Researcher: The target is the molybdopterin synthase sulfur carrier subunit from Planctomycetota.

Target sequence: MNIRVIISGRHYDQLGHVPGELSLEEGASVDEALGVIQAALPEGNRLPPSCLVAVSGQHLGTLASHQERTLTEGDELVVIAPVAGG

Starting nanobody, numbered sequentially: QVKLEESGGGLVQAGRSLRLSCAASEHISDNIVLGWFRQAPGKERESVAVILWGRGITSYADSVKGRFTISRDNAKKTLYLQMNSLKPEDTAVYYCAAYDIRGDAWHSWGQGTQVTVSS

Structure prediction before any mutation:
């Protein structure tokens, strides 16, 4: 199955190589998807633990502390990086 | 920490294919991401494709999407990169490495294998 990935934030729109889509096995979790996204970022770049996480409009918390959820076909995983200064 | 060794590189004509292999010295945990990276002369090393060993979750760089396929064989403890429709800009040393899913850095870098694509 496939999900869309949107990473929003001033810091990350300048990196150029952010994943826009993930191919998943059924039953994959948000945490697993987030781990792969972080691994796929350009070397030396990391999402701040305070990034907000949502799936298909459902707010789950932050990268550091979020409600777990199983992903399904067509889900949209959104990660919102905080504004610098945080 | 696992040791990784790349193989399968070589000189190939543009438009052709190569398959790279990355052999692991020991069992790979379900929570390890393996990845292929490449570095052309004078360029920064860049991510090509990654796969979560347990679930098989994959991600590709835009420049290779649709042309390259990452896969793994758990029984052989081997990561693969099938590279189709090769272009001269794919010329680089290709590396594999490991990333703990909750970690903060790639580790266990292999020695690399040279891929050269001639026009």
């Amino acid at each position: 199955m496939n999900i869309r990935v949107i990473i929003s934030g001033r810091h990350y729109d300048q990196l150029g190589h952010v994943p826009g889509e993930l191919s998943l096995e059924e039953g994959a979790s948000v945490d697993e998807a987030l781990g792969v996204i972080q691994a796929a970022l350009p070397e030396g770049n990391r999402l701040p633990p305070s990034c907000l996480v949502a799936v298909s409009g459902q707010h789950l918390g932050t990268l550091a502390s979020h409600q777990e959820r199983t992903l399904t076909e067509g889900d949209e995983l959104v990660v919102i990086a905080p504004v610098a200064g945080g | 920490q696992v040791k990784l060794e790349e193989s399968g590189g070589g000189l190939v004509q543009a438009g052709r294919s190569l398959r790279l292999s990355c052999a692991a010295s020991e069992h790979i945990s379900d929570n390890i991401v393996l990845g292929w990276f490449r570095q052309a002369p004078g360029k920064e090393r860049e991510s090509v494709a990654v796969i979560l060993w347990g679930r098989g979750i994959t991600s590709y760089a835009d420049s290779v999407k649709g042309r390259f396929t990452i896969s793994r064989d758990n029984a052989k403890k081997t990561l693969y990169l099938q590279m189709n429709s090769l272009k001269p800009e794919d010329t680089a040393v290709y590396y594999c490495a490991a990333y703990d899913i909750r970690g903060d850095a790639w580790h266990s870098w292999g020695q690399g294998t040279q891929v050269t694509v001639s026009s």

Modeller: All structures and binding effects here are computed, and none is measured.

Researcher: The first design makes p.Ile57Val, p.Ser59Ile and p.Ile101Val in the binder. In CDR2, Ile57 rests on target Leu22, Leu24, Glu32 and Val36, while Ser59 only grazes the target. In CDR3, Ile101 meets target Glu32 and Gly35. Would these substitutions compromise the hold?

Modeller: Yes, severely, by prediction, and no reliable pose emerges. Shortening both isoleucines may leave gaps, but their effects cannot be separated from the change at 59. The starting sequence remains the template, the best design so far.

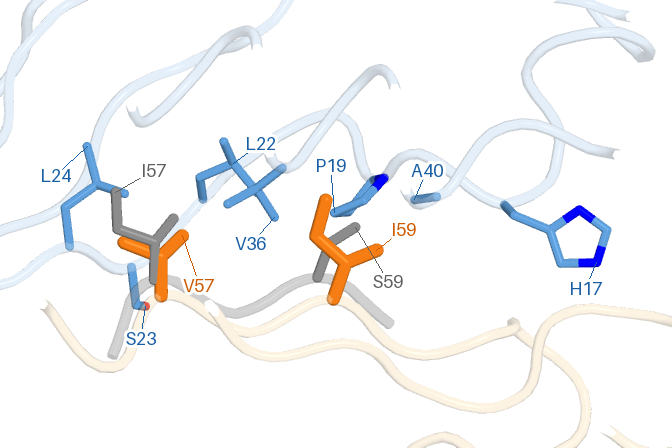
Binder p.Ile57Val and p.Ser59Ile near target Leu22, Leu24 and Val36, with old side chains gray, new ones orange and target residues blue. Here and below, any dashes link polar atoms that lie close in one sampled model; the text counts only contacts that most of the models share.

Researcher: Next come p.Leu52Arg, p.Tyr99Arg and p.Arg102Ile. Leu52 in CDR2 touches target Glu32 and Val36. In CDR3, Tyr99 touches target Ala39 and Arg102 pairs with target Asp31. Is this a worse binder than the template?

Modeller: Yes, it is predicted to bind far worse, with no trustworthy placement. One possible cause is the charge at 52, where leucine covers a nonpolar valine.

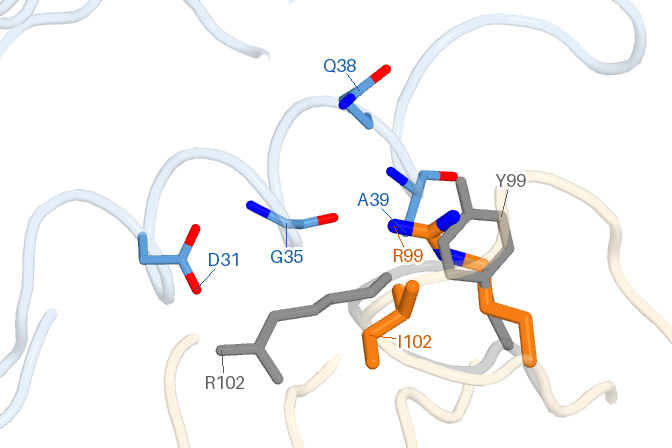
Binder p.Tyr99Arg and p.Arg102Ile, overlaid on the template pose near target Asp31 and Ala39.

Researcher: Now p.Arg55Gln, p.Ser59Thr and p.Arg102Tyr. Arg55 in CDR2 hydrogen-bonds to the target's Gly27 backbone and forms a salt bridge with its Glu32. Ser59 makes little contact, and Arg102 bridges to target Asp31. Does this variant bind less well?

Modeller: No, it is predicted to bind far better and becomes the template. Gln55 lies against target Glu32, and Tyr102 just brushes target Asp31. Thr59 packs against target Pro19 and Leu22 and hydrogen-bonds to the Glu21 backbone. Its methyl and hydroxyl together may outweigh the lost, probably exposed salt bridges, though no substitution is isolated.

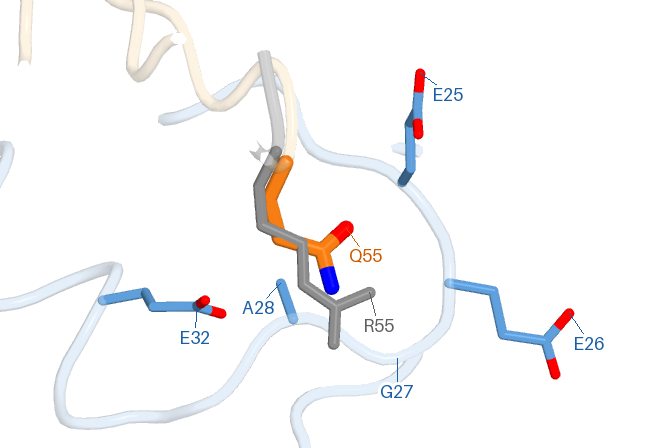
Binder p.Arg55Gln near target Gly27 and Glu32.

Researcher: Consider p.Ile57Leu and p.Tyr99Phe. Ile57 now contacts target Leu22, Leu24, Ala28, Glu32 and Val36, and Tyr99 contacts target Ala39. Is affinity expected to increase?

Modeller: No, a decrease is expected, so the template stays. Phe99 adds target Gln38, and binder Arg72 gains a salt bridge with target Glu25, but Leu57 loses target Leu22. Isoleucine's branching may fit this patch better.

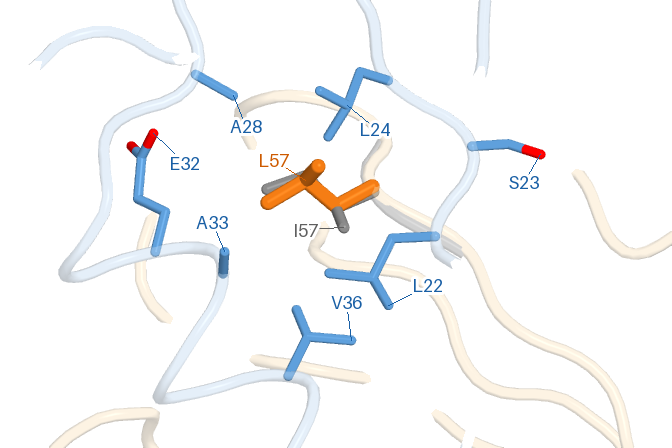
Binder p.Ile57Leu near target Leu22, Leu24 and Val36.

Researcher: Take p.Val50Leu, p.Thr59Ile and p.Trp106Phe. Val50 in CDR2 skims target Val36 and Ala40, and Thr59 bonds to the target's Glu21 backbone. Trp106 in CDR3 touches target Ala39 and bonds to its backbone. How is the bound state affected?

Modeller: It is strongly destabilised in the prediction, although packing grows. Leu50 reaches target Ala39 and Ala40, Ile59 adds target Val36 and Ala40, and Phe106 keeps target Ala39. The hydrogen bonds from 59 and 106 both vanish, and extra nonpolar contact apparently cannot compensate.

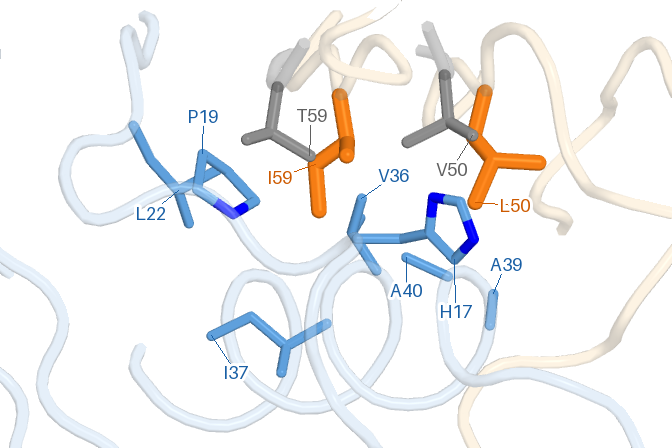
Binder p.Thr59Ile and p.Val50Leu near target Pro19, Leu22, Val36 and Ala40.

Researcher: What about p.Thr58Gly and p.Thr59Val? Thr58 in CDR2 makes a backbone-to-backbone hydrogen bond with target Ser23, and Thr59 bonds to target Glu21. Would the hold suffer?

Modeller: Yes, the predicted hold is much weaker, with no dependable pose. Valine copies threonine's shape without the hydroxyl, and glycine may loosen the backbone that pairs with the target strand.

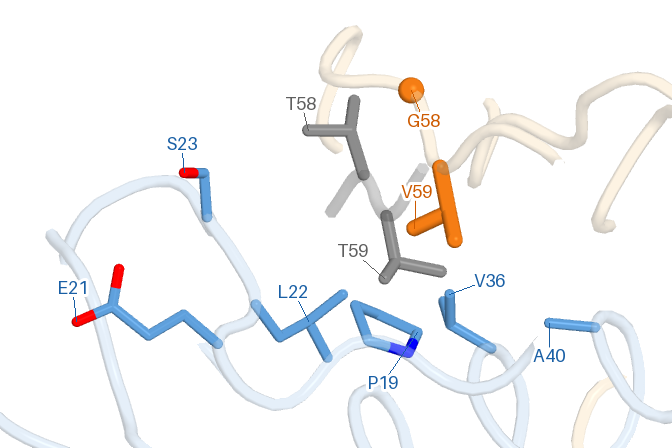
Binder p.Thr59Val and p.Thr58Gly near target Glu21, Leu22 and Ser23.

Researcher: Then p.Gln55Tyr and p.Tyr102Met. Gln55 leans on target Glu32, and Tyr102 hardly reaches target Asp31. Is the binder worse afterwards?

Modeller: Yes, far worse by prediction, and it finds no convincing position. A rigid ring at 55 may fit poorly beside target Glu32, but the template's light contacts hardly explain so large a loss.

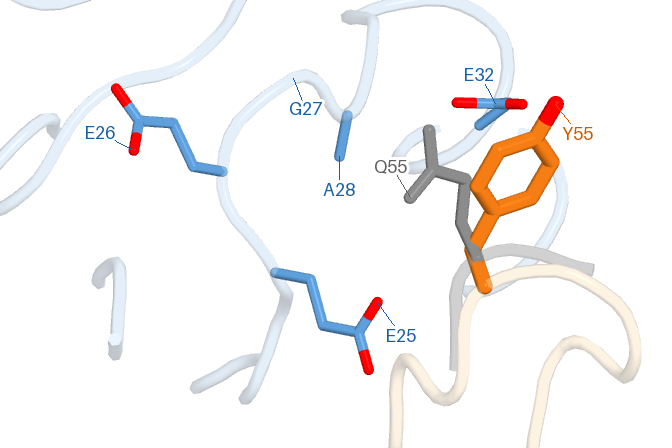
Binder p.Gln55Tyr, overlaid on the template pose near target Gly27 and Glu32.

Researcher: Another design has p.Val33Tyr, p.Leu52Arg and p.Thr58Ile. Val33 in CDR1 touches target Ala39, Leu52 covers target Glu32 and Val36, and Thr58 pairs with target Ser23. Does it bind less well?

Modeller: Yes, much less well in the model, without a credible pose. Tyrosine may crowd the target helix, and Arg52 again puts charge into a partly nonpolar site.

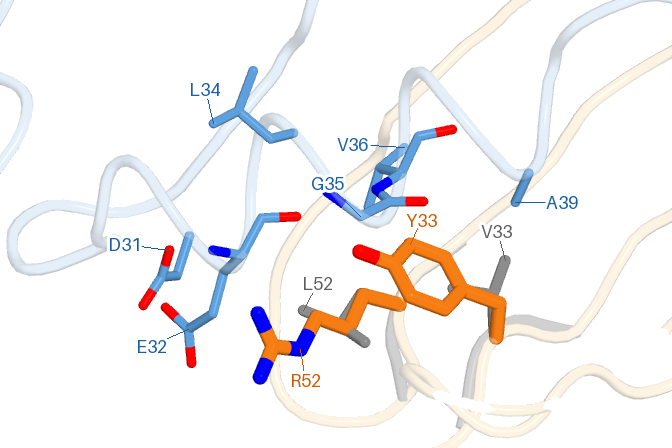
Binder p.Val33Tyr and p.Leu52Arg, overlaid on the template pose near target Glu32, Val36 and Ala39.

Researcher: Next are p.Leu52Val, p.Ile57Pro and p.Asp104Leu. Leu52 and Ile57 share target Glu32 and Val36, while Asp104 in CDR3 lies against target Arg46. Should affinity rise?

Modeller: No, a large fall is expected, and the pose is uncertain. Valine has less reach, proline may distort CDR2, and leucine removes a negative charge beside the target's arginine.

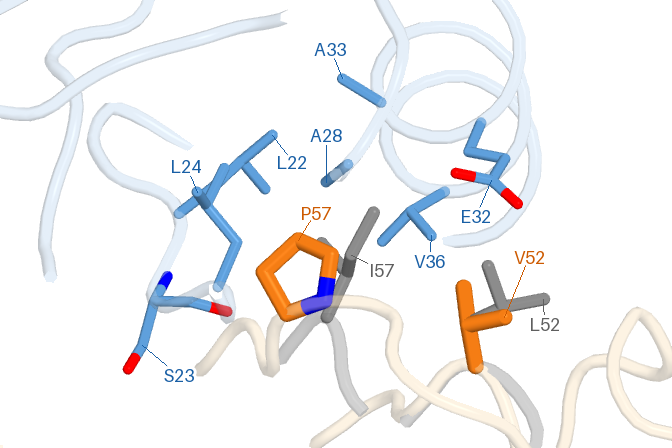
Binder p.Ile57Pro and p.Leu52Val, overlaid on the template pose near target Leu24, Glu32 and Val36.

Researcher: Now p.Val50Met, p.Tyr99Met and p.Trp106Val. Val50 sits close to target Ala40, Tyr99 and Trp106 both touch target Ala39, and Trp106 bonds to its backbone. What happens to the bound state?

Modeller: It is predicted to be greatly destabilised, with no reliable arrangement. Removing both rings may uncover target Ala39, and methionine may be too long for position 50.

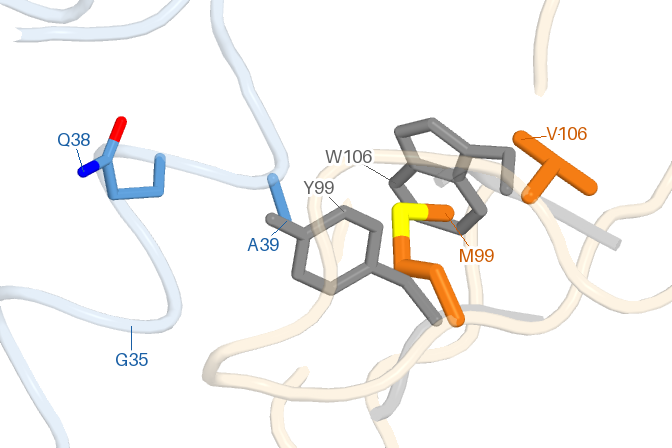
Binder p.Tyr99Met and p.Trp106Val, overlaid on the template pose near target Gln38 and Ala39.

Researcher: Consider p.Leu52Gln, p.Thr59Gly and p.Asp104Pro. The old residues contact the target at Glu32 and Val36, from Pro19 to Leu22, and at Arg46, respectively. Would this weaken the hold?

Modeller: Yes, greatly, according to the prediction, and no pose is convincing. Glycine offers neither threonine's packing nor its hydroxyl, glutamine makes 52 polar, and proline may reshape CDR3.

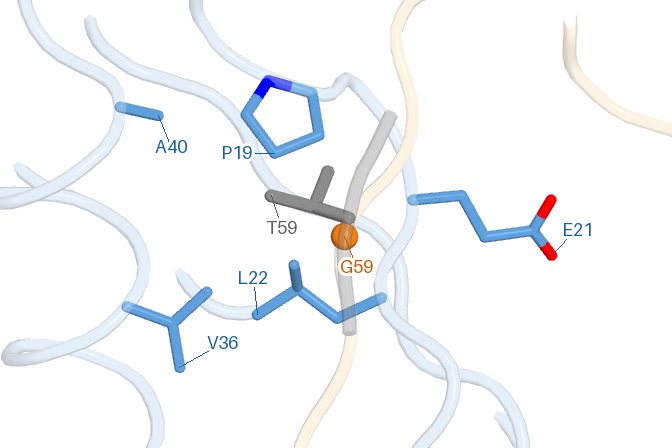
Binder p.Thr59Gly near target Pro19, Glu21 and Leu22.

Researcher: How about p.Gln55Trp, p.Thr59Val and p.Asp104Leu? Gln55 touches target Glu32, Thr59 bonds to target Glu21, and Asp104 meets target Arg46. Is this a poorer binder?

Modeller: Yes, it is modelled as far poorer and cannot be placed with confidence. Each change echoes an earlier loss: a ring at 55, no hydroxyl at 59, no charge at 104. Any could contribute.

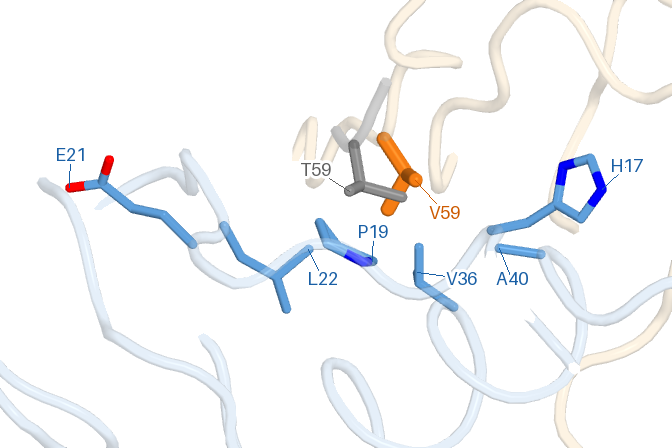
Binder p.Thr59Val near target Pro19, Glu21 and Leu22.

Researcher: Take p.Val50Leu, p.Ile57Tyr and p.Trp106Met. Val50 skims target Ala40, Ile57 sits between the target's strand and helix, and Trp106 bonds to target Ala39. Does the variant bind less well?

Modeller: Yes, predicted binding is far weaker, with no settled pose. Tyrosine may be too large for the site at 57, and methionine lacks tryptophan's broad face.

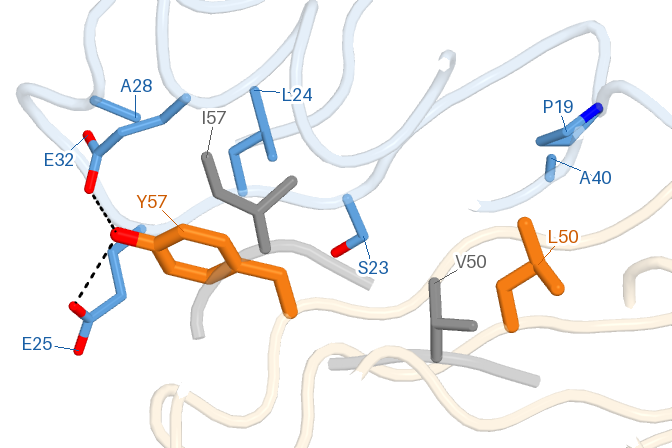
Binder p.Ile57Tyr and p.Val50Leu near target Leu24, Glu32 and Ala40.

Researcher: Then p.Thr58Tyr and p.Tyr99Arg. Thr58 pairs through its backbone with target Ser23, and Tyr99 rests on target Ala39. Is an increase in affinity expected?

Modeller: Yes, an increase is expected, and this becomes the template. Tyr58 keeps the backbone bond and adds packing against target Ser23, while Arg99 still touches target Ala39. Binder Val50 now meets target Ala40, and binder Tyr102 hydrogen-bonds to target Asp31. Binder Asp104 loses target Arg46, and binder Trp106 loses its hydrogen bond. The added contacts probably outweigh those losses, though neither substitution can be credited alone. Arg99's earlier poor showing may reflect its companions.

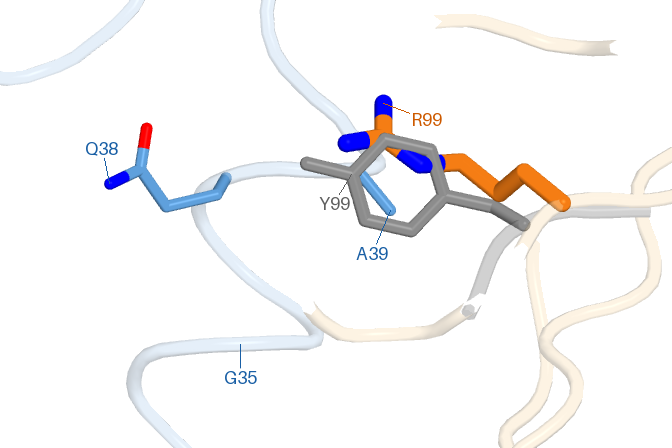
Binder p.Tyr99Arg near target Gly35, Gln38 and Ala39.

Researcher: Next come p.Leu52Lys, p.Tyr58His and p.Thr59Ala. Leu52 covers target Glu32 and Val36, Tyr58 lies on target Ser23, and Thr59 contacts target Pro19, Glu21 and Leu22. How does the bound state respond?

Modeller: The prediction has it strongly destabilised. Lys52 gains a salt bridge with target Glu32 and His58 keeps tyrosine's contacts, but Ala59 retains only target Pro19. Losing threonine's hydrogen bond and packing is a plausible cause, as is partly burying lysine.

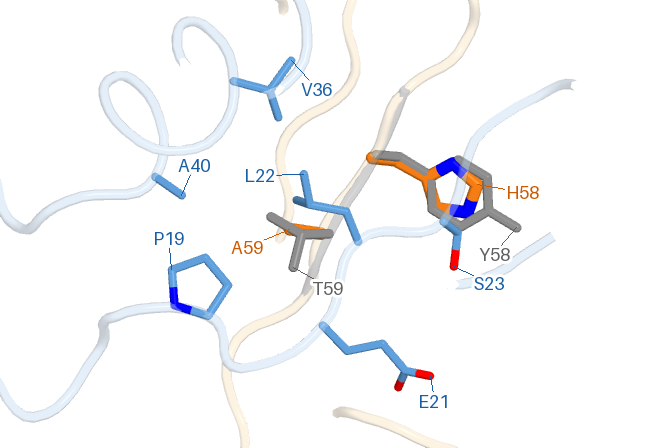
Binder p.Thr59Ala and p.Tyr58His near target Pro19, Glu21, Leu22 and Ser23.

Researcher: Now p.Val33Ile, p.Leu52Lys and p.Ile57Leu. Val33 touches target Ala39, Leu52 touches target Glu32 and Val36, and Ile57 spans the patch around target Leu24. Would the hold be compromised?

Modeller: Yes, it is predicted to weaken sharply. Ile33 adds target Val36, and Leu57 trades target Ala28 for Ala33. Lys52 bridges to target Glu32 but leaves Val36, and binder Gln55 loses target Glu32. The salt bridge seems a poor exchange for the original packing.

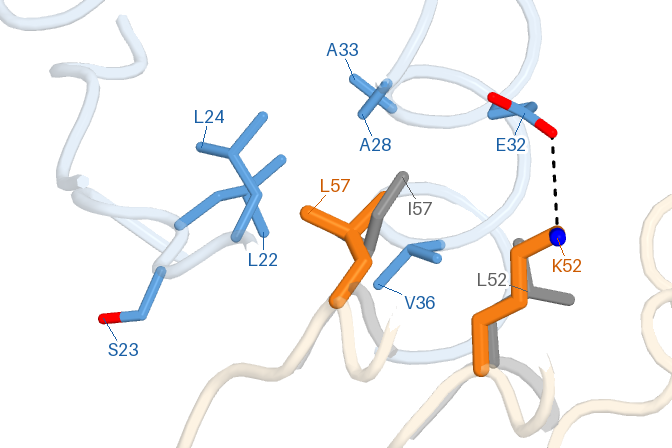
Binder p.Ile57Leu and p.Leu52Lys near target Ala28, Glu32, Ala33 and Val36.

Researcher: What of p.Val50Ile, p.Gln55Tyr and p.Thr59Lys? Val50 meets target Ala40, Gln55 meets target Glu32, and Thr59 bonds to target Glu21. Is this binder worse than the template?

Modeller: Yes, far worse in the prediction, with no trustworthy pose. All the side chains grow, so crowding is plausible, and lysine is probably too long to copy threonine's bond.

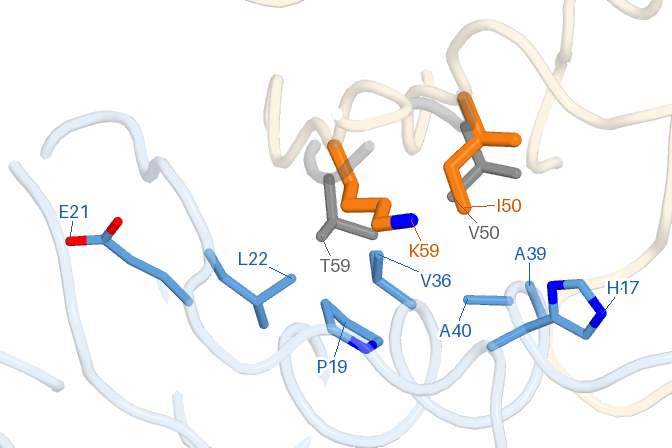
Binder p.Thr59Lys and p.Val50Ile near target Glu21, Leu22 and Ala40.

Researcher: Consider p.Gly56Tyr, p.Ile57Lys and p.Thr59Ile. Gly56 in CDR2 grazes target Ser23, Ile57 covers target Leu22, Leu24 and Val36, and Thr59 bonds to target Glu21. Does it bind less well?

Modeller: Yes, much less well by prediction, and its placement is unresolved. Lysine brings charge to a largely hydrophobic patch, isoleucine lacks the hydroxyl, and the loop may need glycine's flexibility.

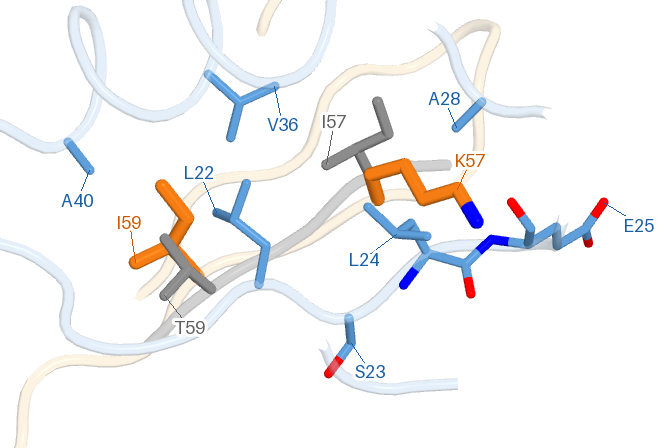
Binder p.Ile57Lys and p.Thr59Ile, overlaid on the template pose near target Leu22, Leu24 and Val36.

Researcher: Take p.Gln55Asn and p.Tyr58Gln. Gln55 lies against target Glu32, and Tyr58 packs and pairs with target Ser23. Is affinity expected to increase?

Modeller: No, little change is expected, and the template stays. Asn55 hydrogen-bonds to target Glu32, and Gln58 keeps both kinds of contact with target Ser23. This suggests that 55 accepts either amide and that 58 does not require a ring.

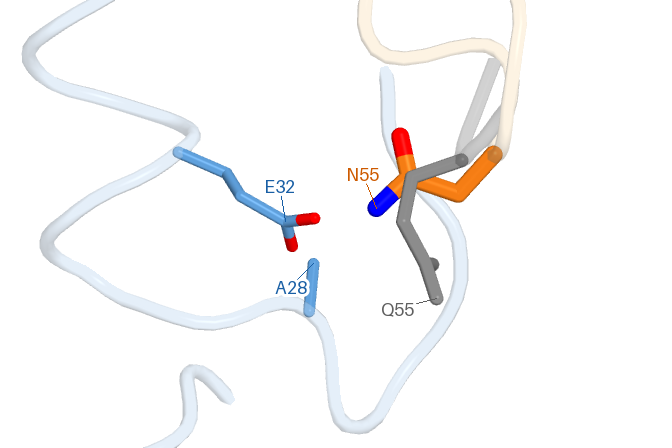
Binder p.Gln55Asn near target Ala28 and Glu32.

Researcher: Which design is best overall?

Modeller: The one carrying p.Arg55Gln, p.Thr58Tyr, p.Ser59Thr, p.Tyr99Arg and p.Arg102Tyr. It is predicted to bind far better than the starting nanobody, with a confidently modelled interface.

Final sequence: QVKLEESGGGLVQAGRSLRLSCAASEHISDNIVLGWFRQAPGKERESVAVILWGQGIYTYADSVKGRFTISRDNAKKTLYLQMNSLKPEDTAVYYCAARDIYGDAWHSWGQGTQVTVSS

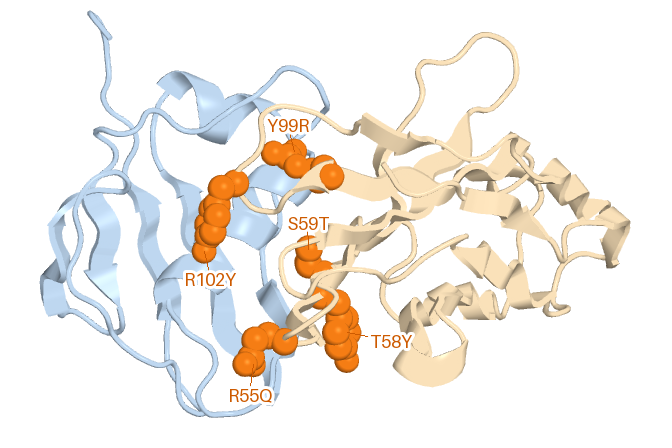
The final complex, with the target pale blue, the binder pale orange and side chains that differ from the start as orange spheres.

Researcher: What does this target want from a binder?

Modeller: The predictions favor a closely fitted CDR2 across the target's strand and helix. Ile57 covers the patch around target Leu22, Leu24 and Val36, with Leu52 alongside. Position 58 supplies backbone pairing with target Ser23, with tyrosine or glutamine adding packing. Thr59 combines compact packing with a hydrogen bond to target Glu21, and an amide at 55 suits target Glu32.

Along the target helix, binder Val33, Arg99 and Trp106 surround Ala39, Val50 meets Ala40, Ile101 covers Glu32 and Gly35, and Tyr102 bonds to Asp31. The binder's framework adds salt bridges from Arg45 to target Glu43 and from Lys65 to target Glu21.

The predictions disfavor replacing binder Leu52, Ile57, Thr59 or Trp106, putting rings at 55, and enlarging 33 or 50, though these changes always come in combination. On this surface, shape and backbone hydrogen bonds appear to matter more than extra salt bridges or hydrophobic bulk.